# A Walk Across One Face of a Ferric Uptake Regulator

The surface covered by this binder is a greasy helix flanked by a strand edge, with charged residues around the rim. It belongs to the ferric uptake regulation protein from Parvularcula, a member of a family of iron-responsive gene regulators; the chain shown may be only one domain.

Target sequence: MSHTAAVAQDRPVSMRPRMTRNDRAVLGCLEDLARPMKAYELLECLREHGINAPMTVYRALARLTDRGLVRKIESLNAYYALPGEARGECAAFLICRHCEALSFRKVDAAAVSGLVGDLDISDAYIELTTDCLSEESVLLSGGCRKQ

Starting binder, 65 residues: MPPRLRLEFRPESPLPGSTSVSLRLPDDELDATARLEPVDPNELVFRIRVDGRLVMTVHIRVRAR

The predicted pose of the binder on its target:
């Protein structure tokens, strides 16, 4: 009679995106703060989780960005975990030039199509630097005149 | 549900390259210059300036082909 103690069925059938343990740790750090983090801040957070190699972090950021879960905010040189409502065709990130506070708005993809005509857009976003954020006037009525 | 920002670009000439563009916002319409900076074959970055000051960057990824 055969011995059947060894069952090699520990691996589930993967039906999920291919997030590694390091990917989840990086995303978790970004989500916990819910604000953009500079690379050095993120590296420090992850050292507390036993991740010390900068290239490991940068590769995870690249994968997370490719999957639409993270966005590098160029004007801040920082990384932001996209909340679900910011995922989609187009978002605008409004950034205060004084305190670097970030908020976001949805933008119709048709708005950016005016810049590119008939090109097939797979992803788009806008960075918009302001003096003060207002729900009625994003670039401020009269621009930066109050400063 | 995130608030919407309504905006419209009305370029005066075909892109790419520097061009004059009217940027329409909810409370304003600005005469701007849009400059295209190709990052790679599938990514376009437009830098939008009003009176020489950078006010907006638009990042667009296009599908290959």
């Amino acid at each position: 009679m055969s011995h059947t103690a060894a069952v090699a069925q520990d691996r589930p059938v993967s039906m999920r995106p291919r997030m590694t343990r390091n990917d989840r740790a990086v995303l978790g750090c970004l989500e916990d703060l819910a604000r953009p983090m500079k690379a050095y801040e993120l590296l420090e957070c992850l050292r507390e989780h036993g991740i010390n190699a900068p290239m490991t972090v940068y590769r995870a950021l690249a994968r997370l960005t490719d999957r639409g879960l993270v966005r590098k905010i160029e004007s801040l040189n920082a990384y932001y975990a996209l909340p679900g409502e910011a995922r989609g065709e187009c978002a605008a990130f409004l950034i205060c030039r004084h305190c670097e506070a970030l908020s976001f708005r949805k933008v119709d993809a048709a708005a950016v199509s005016g810049l590119v005509g008939d090109l097939d857009i797979s992803d788009a976003y806008i960075e918009l630097t302001t003096d003060c954020l207002s729900e009625e006037s994003v670039l401020l009525s009269g621009g930066c005149r109050k400063q | 549900m995130p608030p919407r920002l309504r905006l419209e670009f009305r370029p005066e000439s075909p892109l790419p390259g520097s061009t004059s563009v009217s940027l329409r916002l909810p409370d304003d319409e600005l005469d701007a210059t849009a400059r295209l900076e190709p990052v790679d074959p599938n990514e376009l970055v437009f830098r939008i300036r009003v009176d020489g000051r950078l006010v907006m960057t638009v990042h667009i990824r296009v599908r290959a082909r």

On the target, Ala111, Leu115 and Val116 lie on the helix, and Ser122 to Thr129 form the strand. The binder's last strand, Val55 to Val62, pairs with that strand, while its Phe9, Leu15 and Phe46 reach the helix. Both the structures and the outcomes below are a prediction model's expectations, not measurements, and real binding may differ.

Each candidate was built on the template, meaning the best design so far.

## 1. H59P

The first candidate carried the swap H59P. His59, in the binder's last strand, packed on the target's Glu74 and Tyr125, and hydrogen-bonded to Tyr125 through both backbone and side chain. Binding with H59P was predicted to worsen greatly, so the template stayed as it was. The model could no longer place residue 59 with confidence. A likely reason is that proline fits poorly in a paired strand.

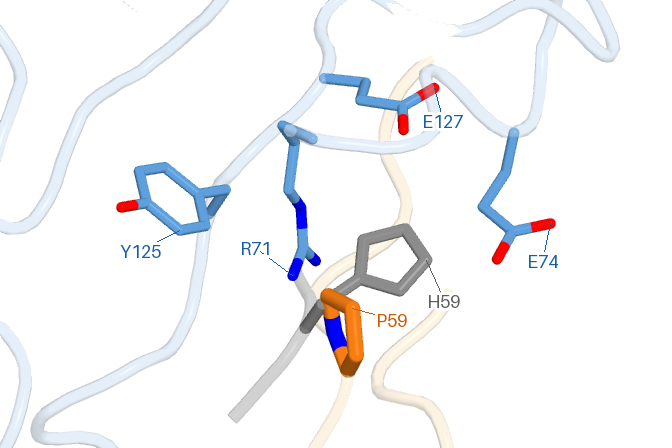
H59P, with the old side chain in gray, the new one in orange and the target's Arg71, Glu74, Tyr125 and Glu127 in blue. Each close-up shows one of several predicted models, with close polar atoms joined by dashes; a bond that most other predictions lack is treated as absent in the text.

## 2. R63K

Arg63 follows the last strand. It formed a salt bridge with the target's Asp120, paired with it through the backbone, packed on Asp120 and Ser122, and reached the backbone of Ile121 with its side chain. Entry R63K — predicted effect: neutral for binding. The template was kept. Lys63 lost only the Ile121 hydrogen bond, and its retained positive charge probably explains the small effect.

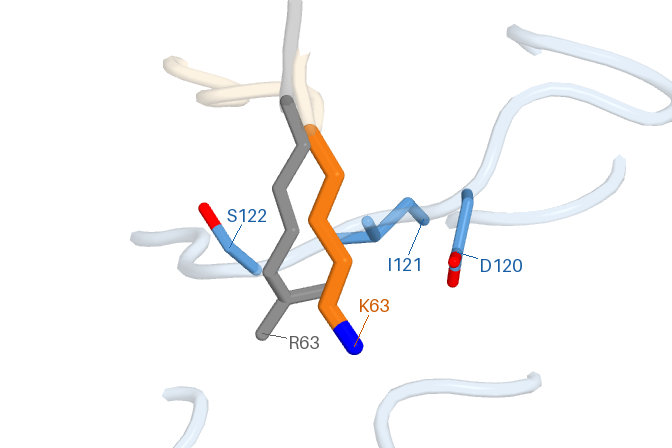
R63K beside the target's Asp120, Ile121 and Ser122.

## 3. L25M/R61Q

This candidate joined two swaps. Leu25 had no steady target contact; Arg61 paired through its backbone with the target's Ser122 and Asp123 and packed on Asp123. When L25M/R61Q went into the binder, predicted affinity for the target fell sharply, and the template stood. Neither new residue was confidently placed. The contacts do not show which swap was responsible, or why.

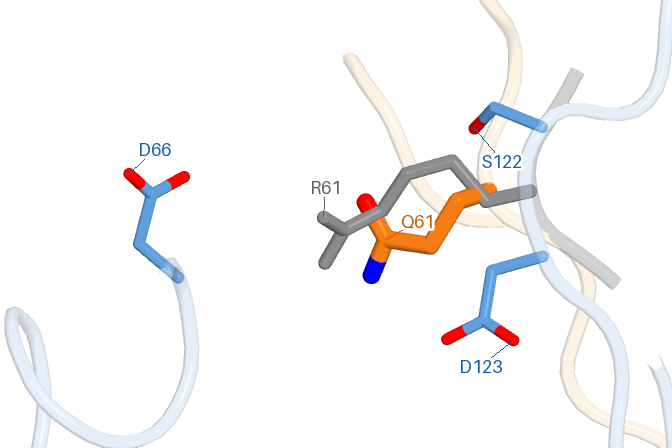
R61Q beside the target's Asp66, Ser122 and Asp123.

## 4. T57I

Thr57, mid-strand, met the target only through backbone hydrogen bonding with Glu127. Variant T57I was annotated as affinity-enhancing, by prediction, and became the new template. Ile57 kept the backbone pairing and added packing on the target's Glu74 and Glu127. Nearby, His59 gained a hydrogen bond to Glu127 but gave up its packing on Glu74. The larger, greasier side chain probably helped by covering the carbon-rich parts of those glutamates.

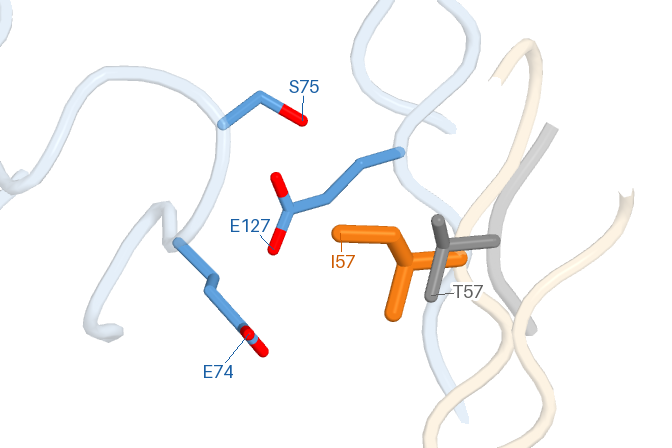
T57I beside the target's Glu74, Ser75 and Glu127.

## 5. L7I/L30F

Leu7, in a loop, packed on the target's Val107, Ala111 and Ile126; Leu30, in a strand, had no steady target contact. Binding with L7I/L30F was predicted to improve, and both swaps entered the template. The contacts do not explain it: Ile7 touched the same three residues only lightly, Phe30 still met nothing steadily, and Phe9, Pro11 and Val58 each lost a helix contact. The gain belongs to the pair, since neither swap was tested alone.

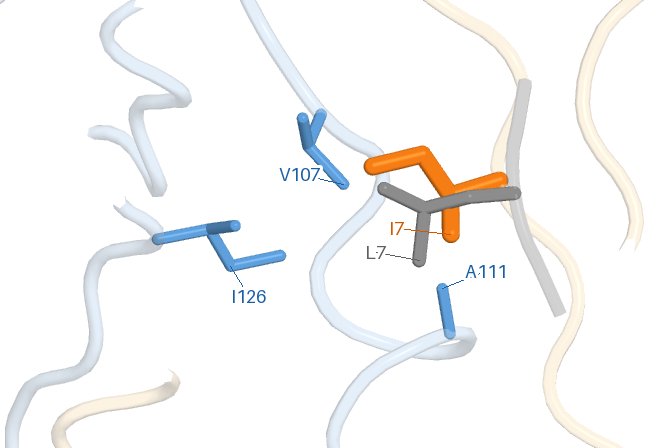
L7I beside the target's Val107, Ala111 and Ile126.

## 6. V39P/R63K

Here R63K returned on the newer template, alongside V39P. Val39 sat in a loop without steady target contact, while Arg63 still held its salt bridge, packing and backbone pairing at the target's Asp120. Entry V39P/R63K — predicted effect: unfavorable for binding. The template was unchanged. Lys63 kept its packing and backbone pairing but lost the salt bridge, and Leu25 lost its contact with the target's Leu140. The weakened charge pairing may have contributed, though V39P cannot be separated from it.

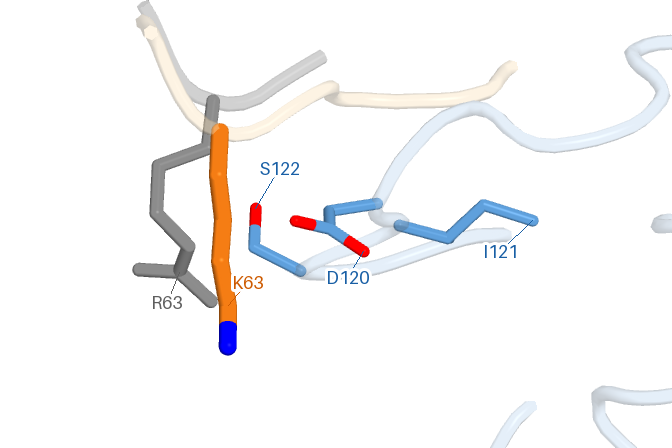
R63K on the newer template, beside the target's Asp120, Ile121 and Ser122.

## 7. H59P

This swap was also repeated on the newer template, where His59 paired with the target's Tyr125 through the backbone, packed on Tyr125 and Glu127, and hydrogen-bonded to Glu127. When H59P went into the binder, predicted affinity for the target again fell sharply, and the template stood. Residue 59 once more had no reliable placement, consistent with proline disrupting a paired strand.

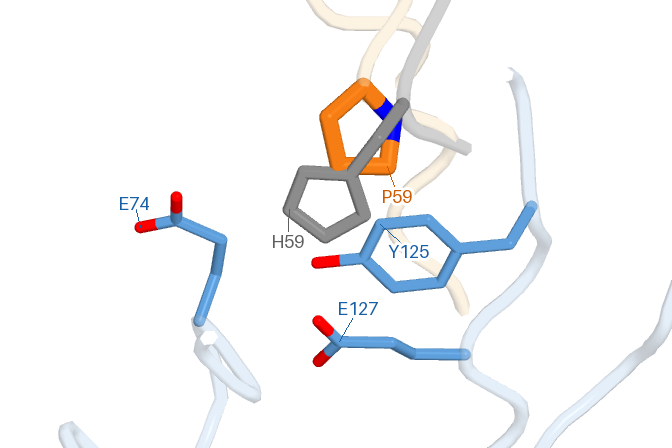
H59P on the newer template, beside the target's Glu74, Tyr125 and Glu127.

## 8. I7E/V55A

Ile7 lightly touched the target's Val107, Ala111 and Ile126, and Val55 paired with Thr129 through its backbone. Variant I7E/V55A was annotated as strongly affinity-lowering, again a prediction, and was not carried forward. Neither new residue could be placed confidently. Glutamate's charge would suit that greasy patch poorly, which is a plausible cause, but the smaller Ala55 may share the blame.

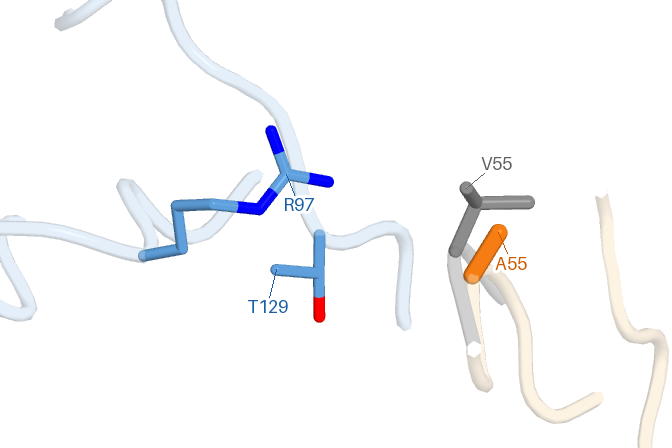
V55A beside the target's Arg97 and Thr129.

## 9. L44E

Leu44, in the strand that also carries Phe46, made light contact with the target's Leu119. Binding with L44E was predicted to worsen, and the template stayed. Glu44 touched Leu119 just as lightly, but the binder's Leu15 lost its packing on the target's Leu115. A charged side chain beside greasy neighbors is the likely problem.

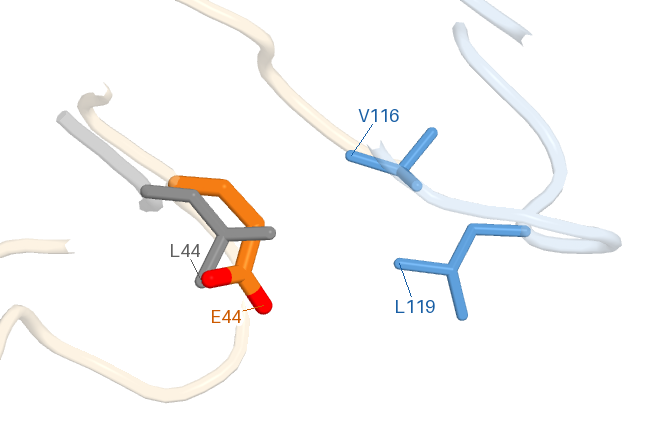
L44E beside the target's Val116 and Leu119.

## 10. V21L/R61V

Val21 packed on the target's Leu115, and Arg61 paired through its backbone with Ser122 and Asp123. Entry V21L/R61V — predicted effect: neutral for binding. The template was retained. Leu21 touched Leu115 more lightly, while Val61 kept every backbone hydrogen bond and packed on Asp123. That preserved pairing may be why the pair of swaps was tolerated.

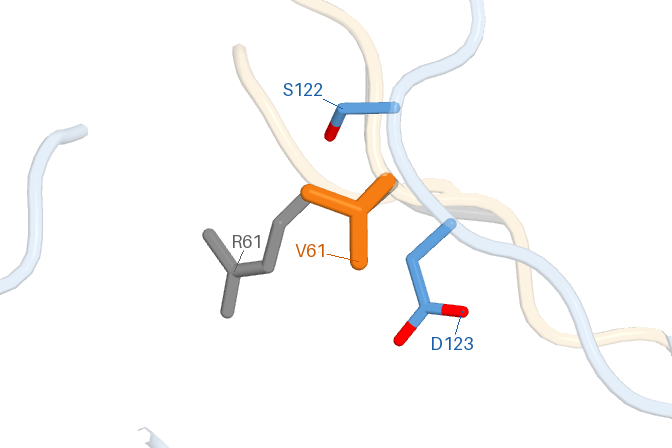
R61V beside the target's Ser122 and Asp123.

## 11. P26G

Pro26 sat in a loop with no steady target contact. When P26G went into the binder, predicted affinity for the target held, and the template was left alone. Gly26 met nothing either. Elsewhere, Pro11 and Val58 gained helix contacts while Leu25 lost the target's Leu140. A position away from the interface would be expected to matter little.

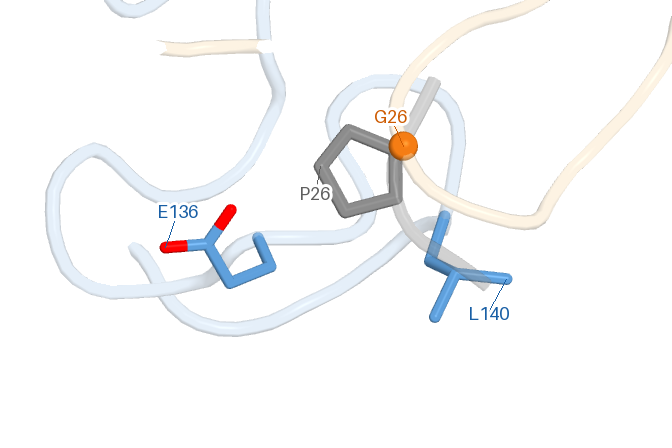
P26G, with the target's Glu136 and Leu140.

## 12. P11Q/M56Y

Pro11 packed on the target's Leu115, and Met56 on Ile126 and Leu128. Variant P11Q/M56Y was annotated as strongly affinity-lowering by the model, so the template stood. Gln11 kept its packing and gained a side-chain hydrogen bond to Leu115's backbone, but Tyr56 kept only Leu128. Leu15 and Leu25 also lost their target contacts. Reduced greasy packing is the likeliest reason, though the two swaps cannot be told apart.

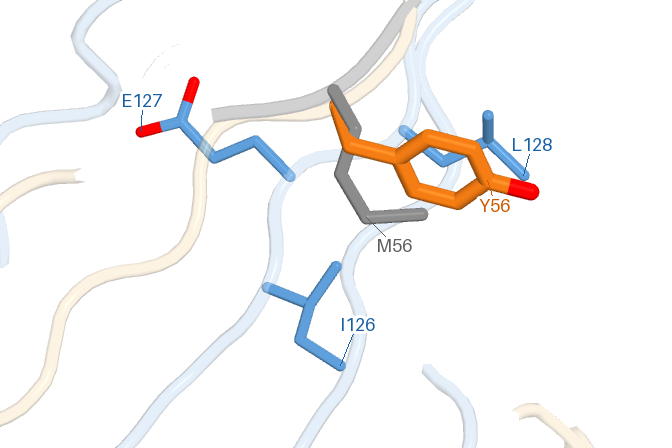
M56Y beside the target's Ile126, Glu127 and Leu128.

## 13. L44I/L54R

Leu44 lightly touched the target's Leu119, and Leu54 lightly touched Arg97. Binding with L44I/L54R was predicted to worsen, leaving the template in place. Ile44 added a light touch on Val116, Arg54 packed on Thr130, and the binder's Arg53 gained a salt bridge with the target's Asp131. Against that, Arg47 lost its salt bridge with Glu74, and Leu25 its contact with Leu140. Such mixed changes do not settle the cause.

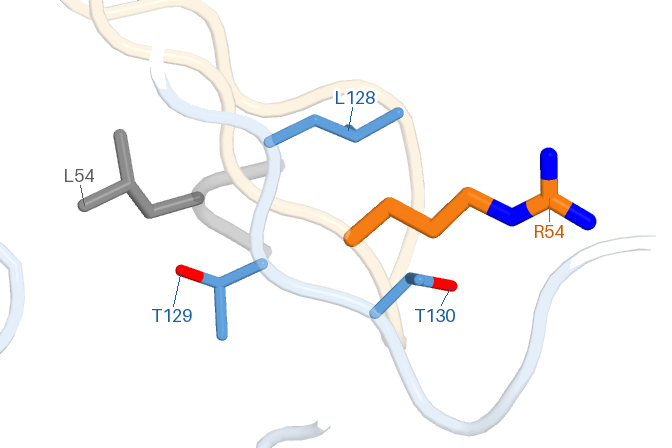
L54R, with the old binder laid onto the new pose, beside the target's Leu128, Thr129 and Thr130.

## 14. I57E/R63E

Ile57 packed on the target's Glu74 and Glu127, while Arg63 formed its salt bridge with Asp120. Entry I57E/R63E — predicted effect: highly unfavorable for binding. The template remained. Neither glutamate was confidently placed. Both swaps put negative charge near acidic target residues, so repulsion is a reasonable inference, with no way to apportion it.

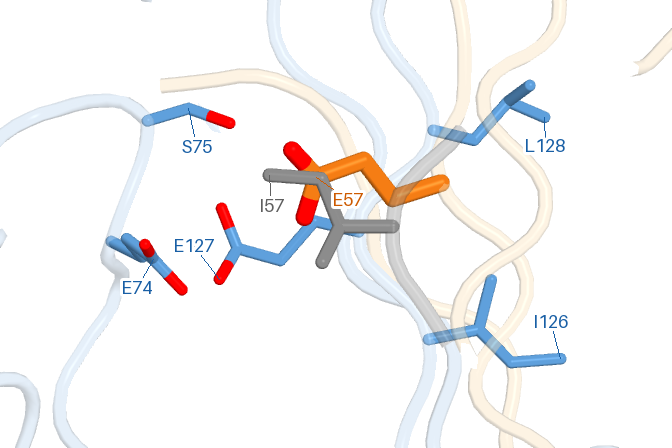
I57E, with the variant laid onto the earlier design's pose, beside the target's Glu74, Ser75, Ile126, Glu127 and Leu128.

## 15. F46D

Phe46 packed on the target's Val116. When F46D went into the binder, predicted affinity for the target dropped a long way, and the template was kept. Asp46 had no steady target contact. Phe9, Thr19 and Phe30 picked up new ones, but Pro2 and Pro3 loosened from Lys106, and Leu15 from Leu115. Replacing a large aromatic with a small charged side chain probably cost essential greasy packing.

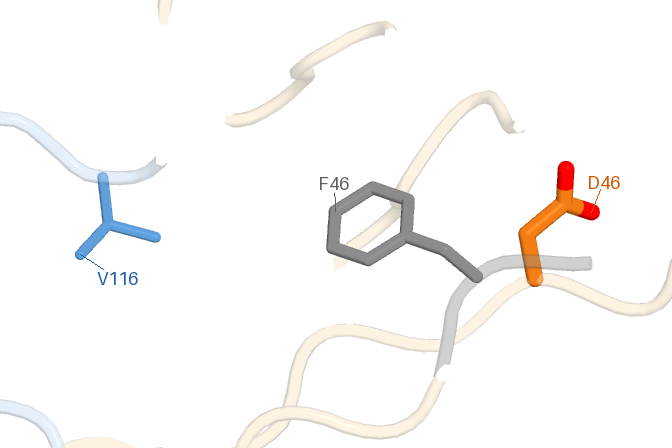
F46D beside the target's Val116.

## 16. H59Y

His59 still paired with the target's Tyr125 and hydrogen-bonded to Glu127. Variant H59Y was annotated as affinity-lowering, a prediction that left the template unchanged. Tyr59 kept those bonds and even added packing on Glu74. Elsewhere, however, Arg47 lost its salt bridge with Glu74, and Ile57 its packing on Glu127. The larger ring may have crowded its neighbors, but the contacts give no firm explanation.

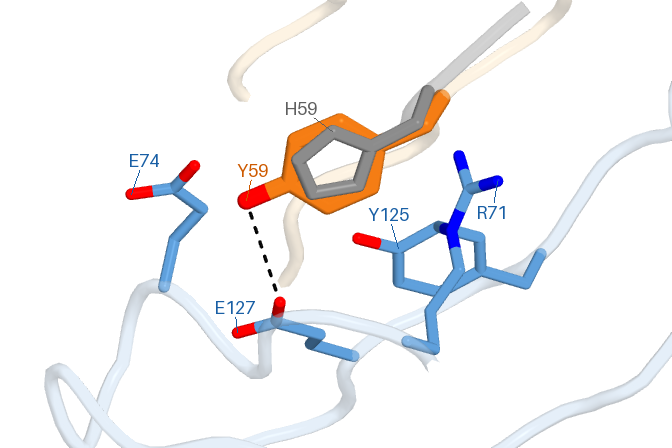
H59Y beside the target's Arg71, Glu74, Tyr125 and Glu127.

## 17. R4F/L5F

Arg4 formed a salt bridge with the target's Glu89 and packed on Lys106; Leu5 packed on Arg105 and paired with Lys106 through its backbone. Binding with R4F/L5F was predicted to worsen, so the template held its place. Phe4 kept only the Lys106 packing, while Phe5 kept its pairing and added Val107 and Leu128. Losing Arg4's charge pairing may have outweighed the extra packing, though the swaps came together.

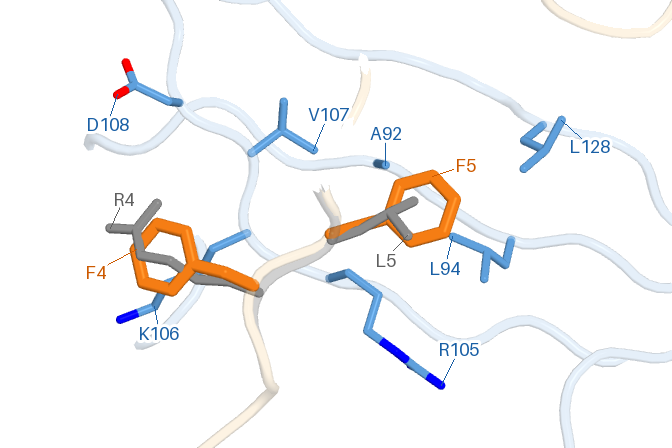
R4F and L5F beside the target's Ala92, Leu94, Arg105, Lys106, Val107, Asp108 and Leu128.

## 18. F9W

Phe9 packed on the target's Ala111, Leu115 and Ile126. Entry F9W — predicted effect: unfavorable for binding. The template was not replaced. Trp9 kept Ala111 and Leu115 but lost Ile126, perhaps because the bulkier ring fitted less well.

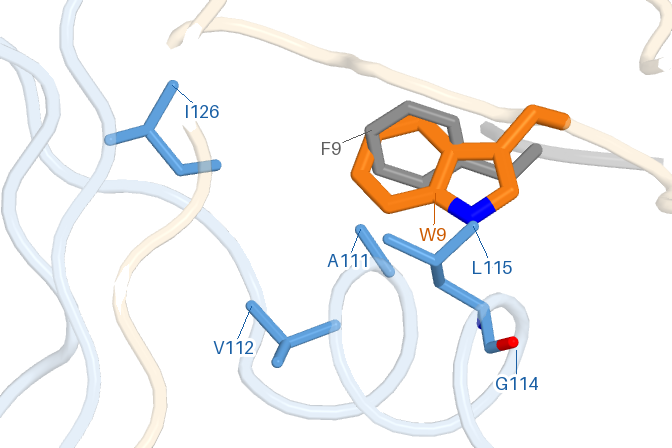
F9W beside the target's Ala111, Val112, Gly114, Leu115 and Ile126.

## The design that emerged

The best design carried T57I, L7I and L30F, and was predicted to bind far better than the start.

Final binder sequence: MPPRLRIEFRPESPLPGSTSVSLRLPDDEFDATARLEPVDPNELVFRIRVDGRLVMIVHIRVRAR

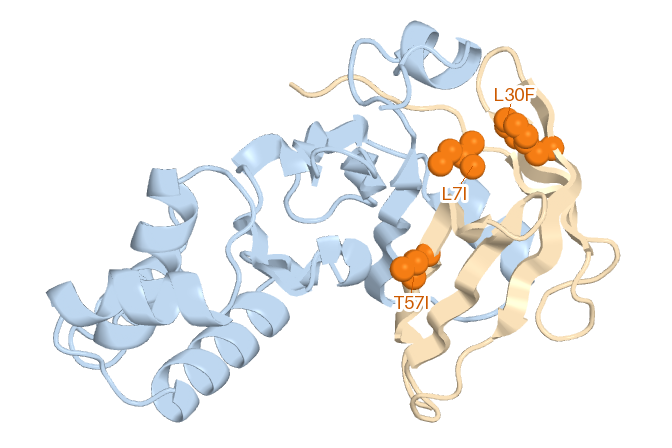
The whole final complex, with the target in pale blue, the binder in pale orange and the side chains that differ from the start as orange spheres.

## What this target wants from a binder

The predictions favor a binder whose last strand pairs cleanly with the target's Ser122 to Thr129. Position 57 favored a greasy isoleucine over threonine. Position 59 favored histidine: tyrosine was worse, and proline much worse on both templates. At 61, valine was tolerated alongside V21L, but glutamine failed alongside L25M, so the side chain's role stays open.

Against the helix, the predictions favor greasy side chains of the right size: phenylalanine at 9 rather than tryptophan, phenylalanine at 46 rather than aspartate, and leucine at 44 rather than glutamate. Keeping Pro11 and Met56 also looks prudent, though they were changed only together.

At the rim, positive charge suits the acidic residues. Arginine at 63 faces Asp120; lysine held alone but did worse alongside V39P. Arginine at 4 faces Glu89, though its replacement was tested only with L5F. What to avoid is proline within the pairing strand, acidic side chains against the greasy helix and, more tentatively, acidic side chains near Glu74, Asp120 and Glu127. The benefit of L7I with L30F remains a joint, unexplained result.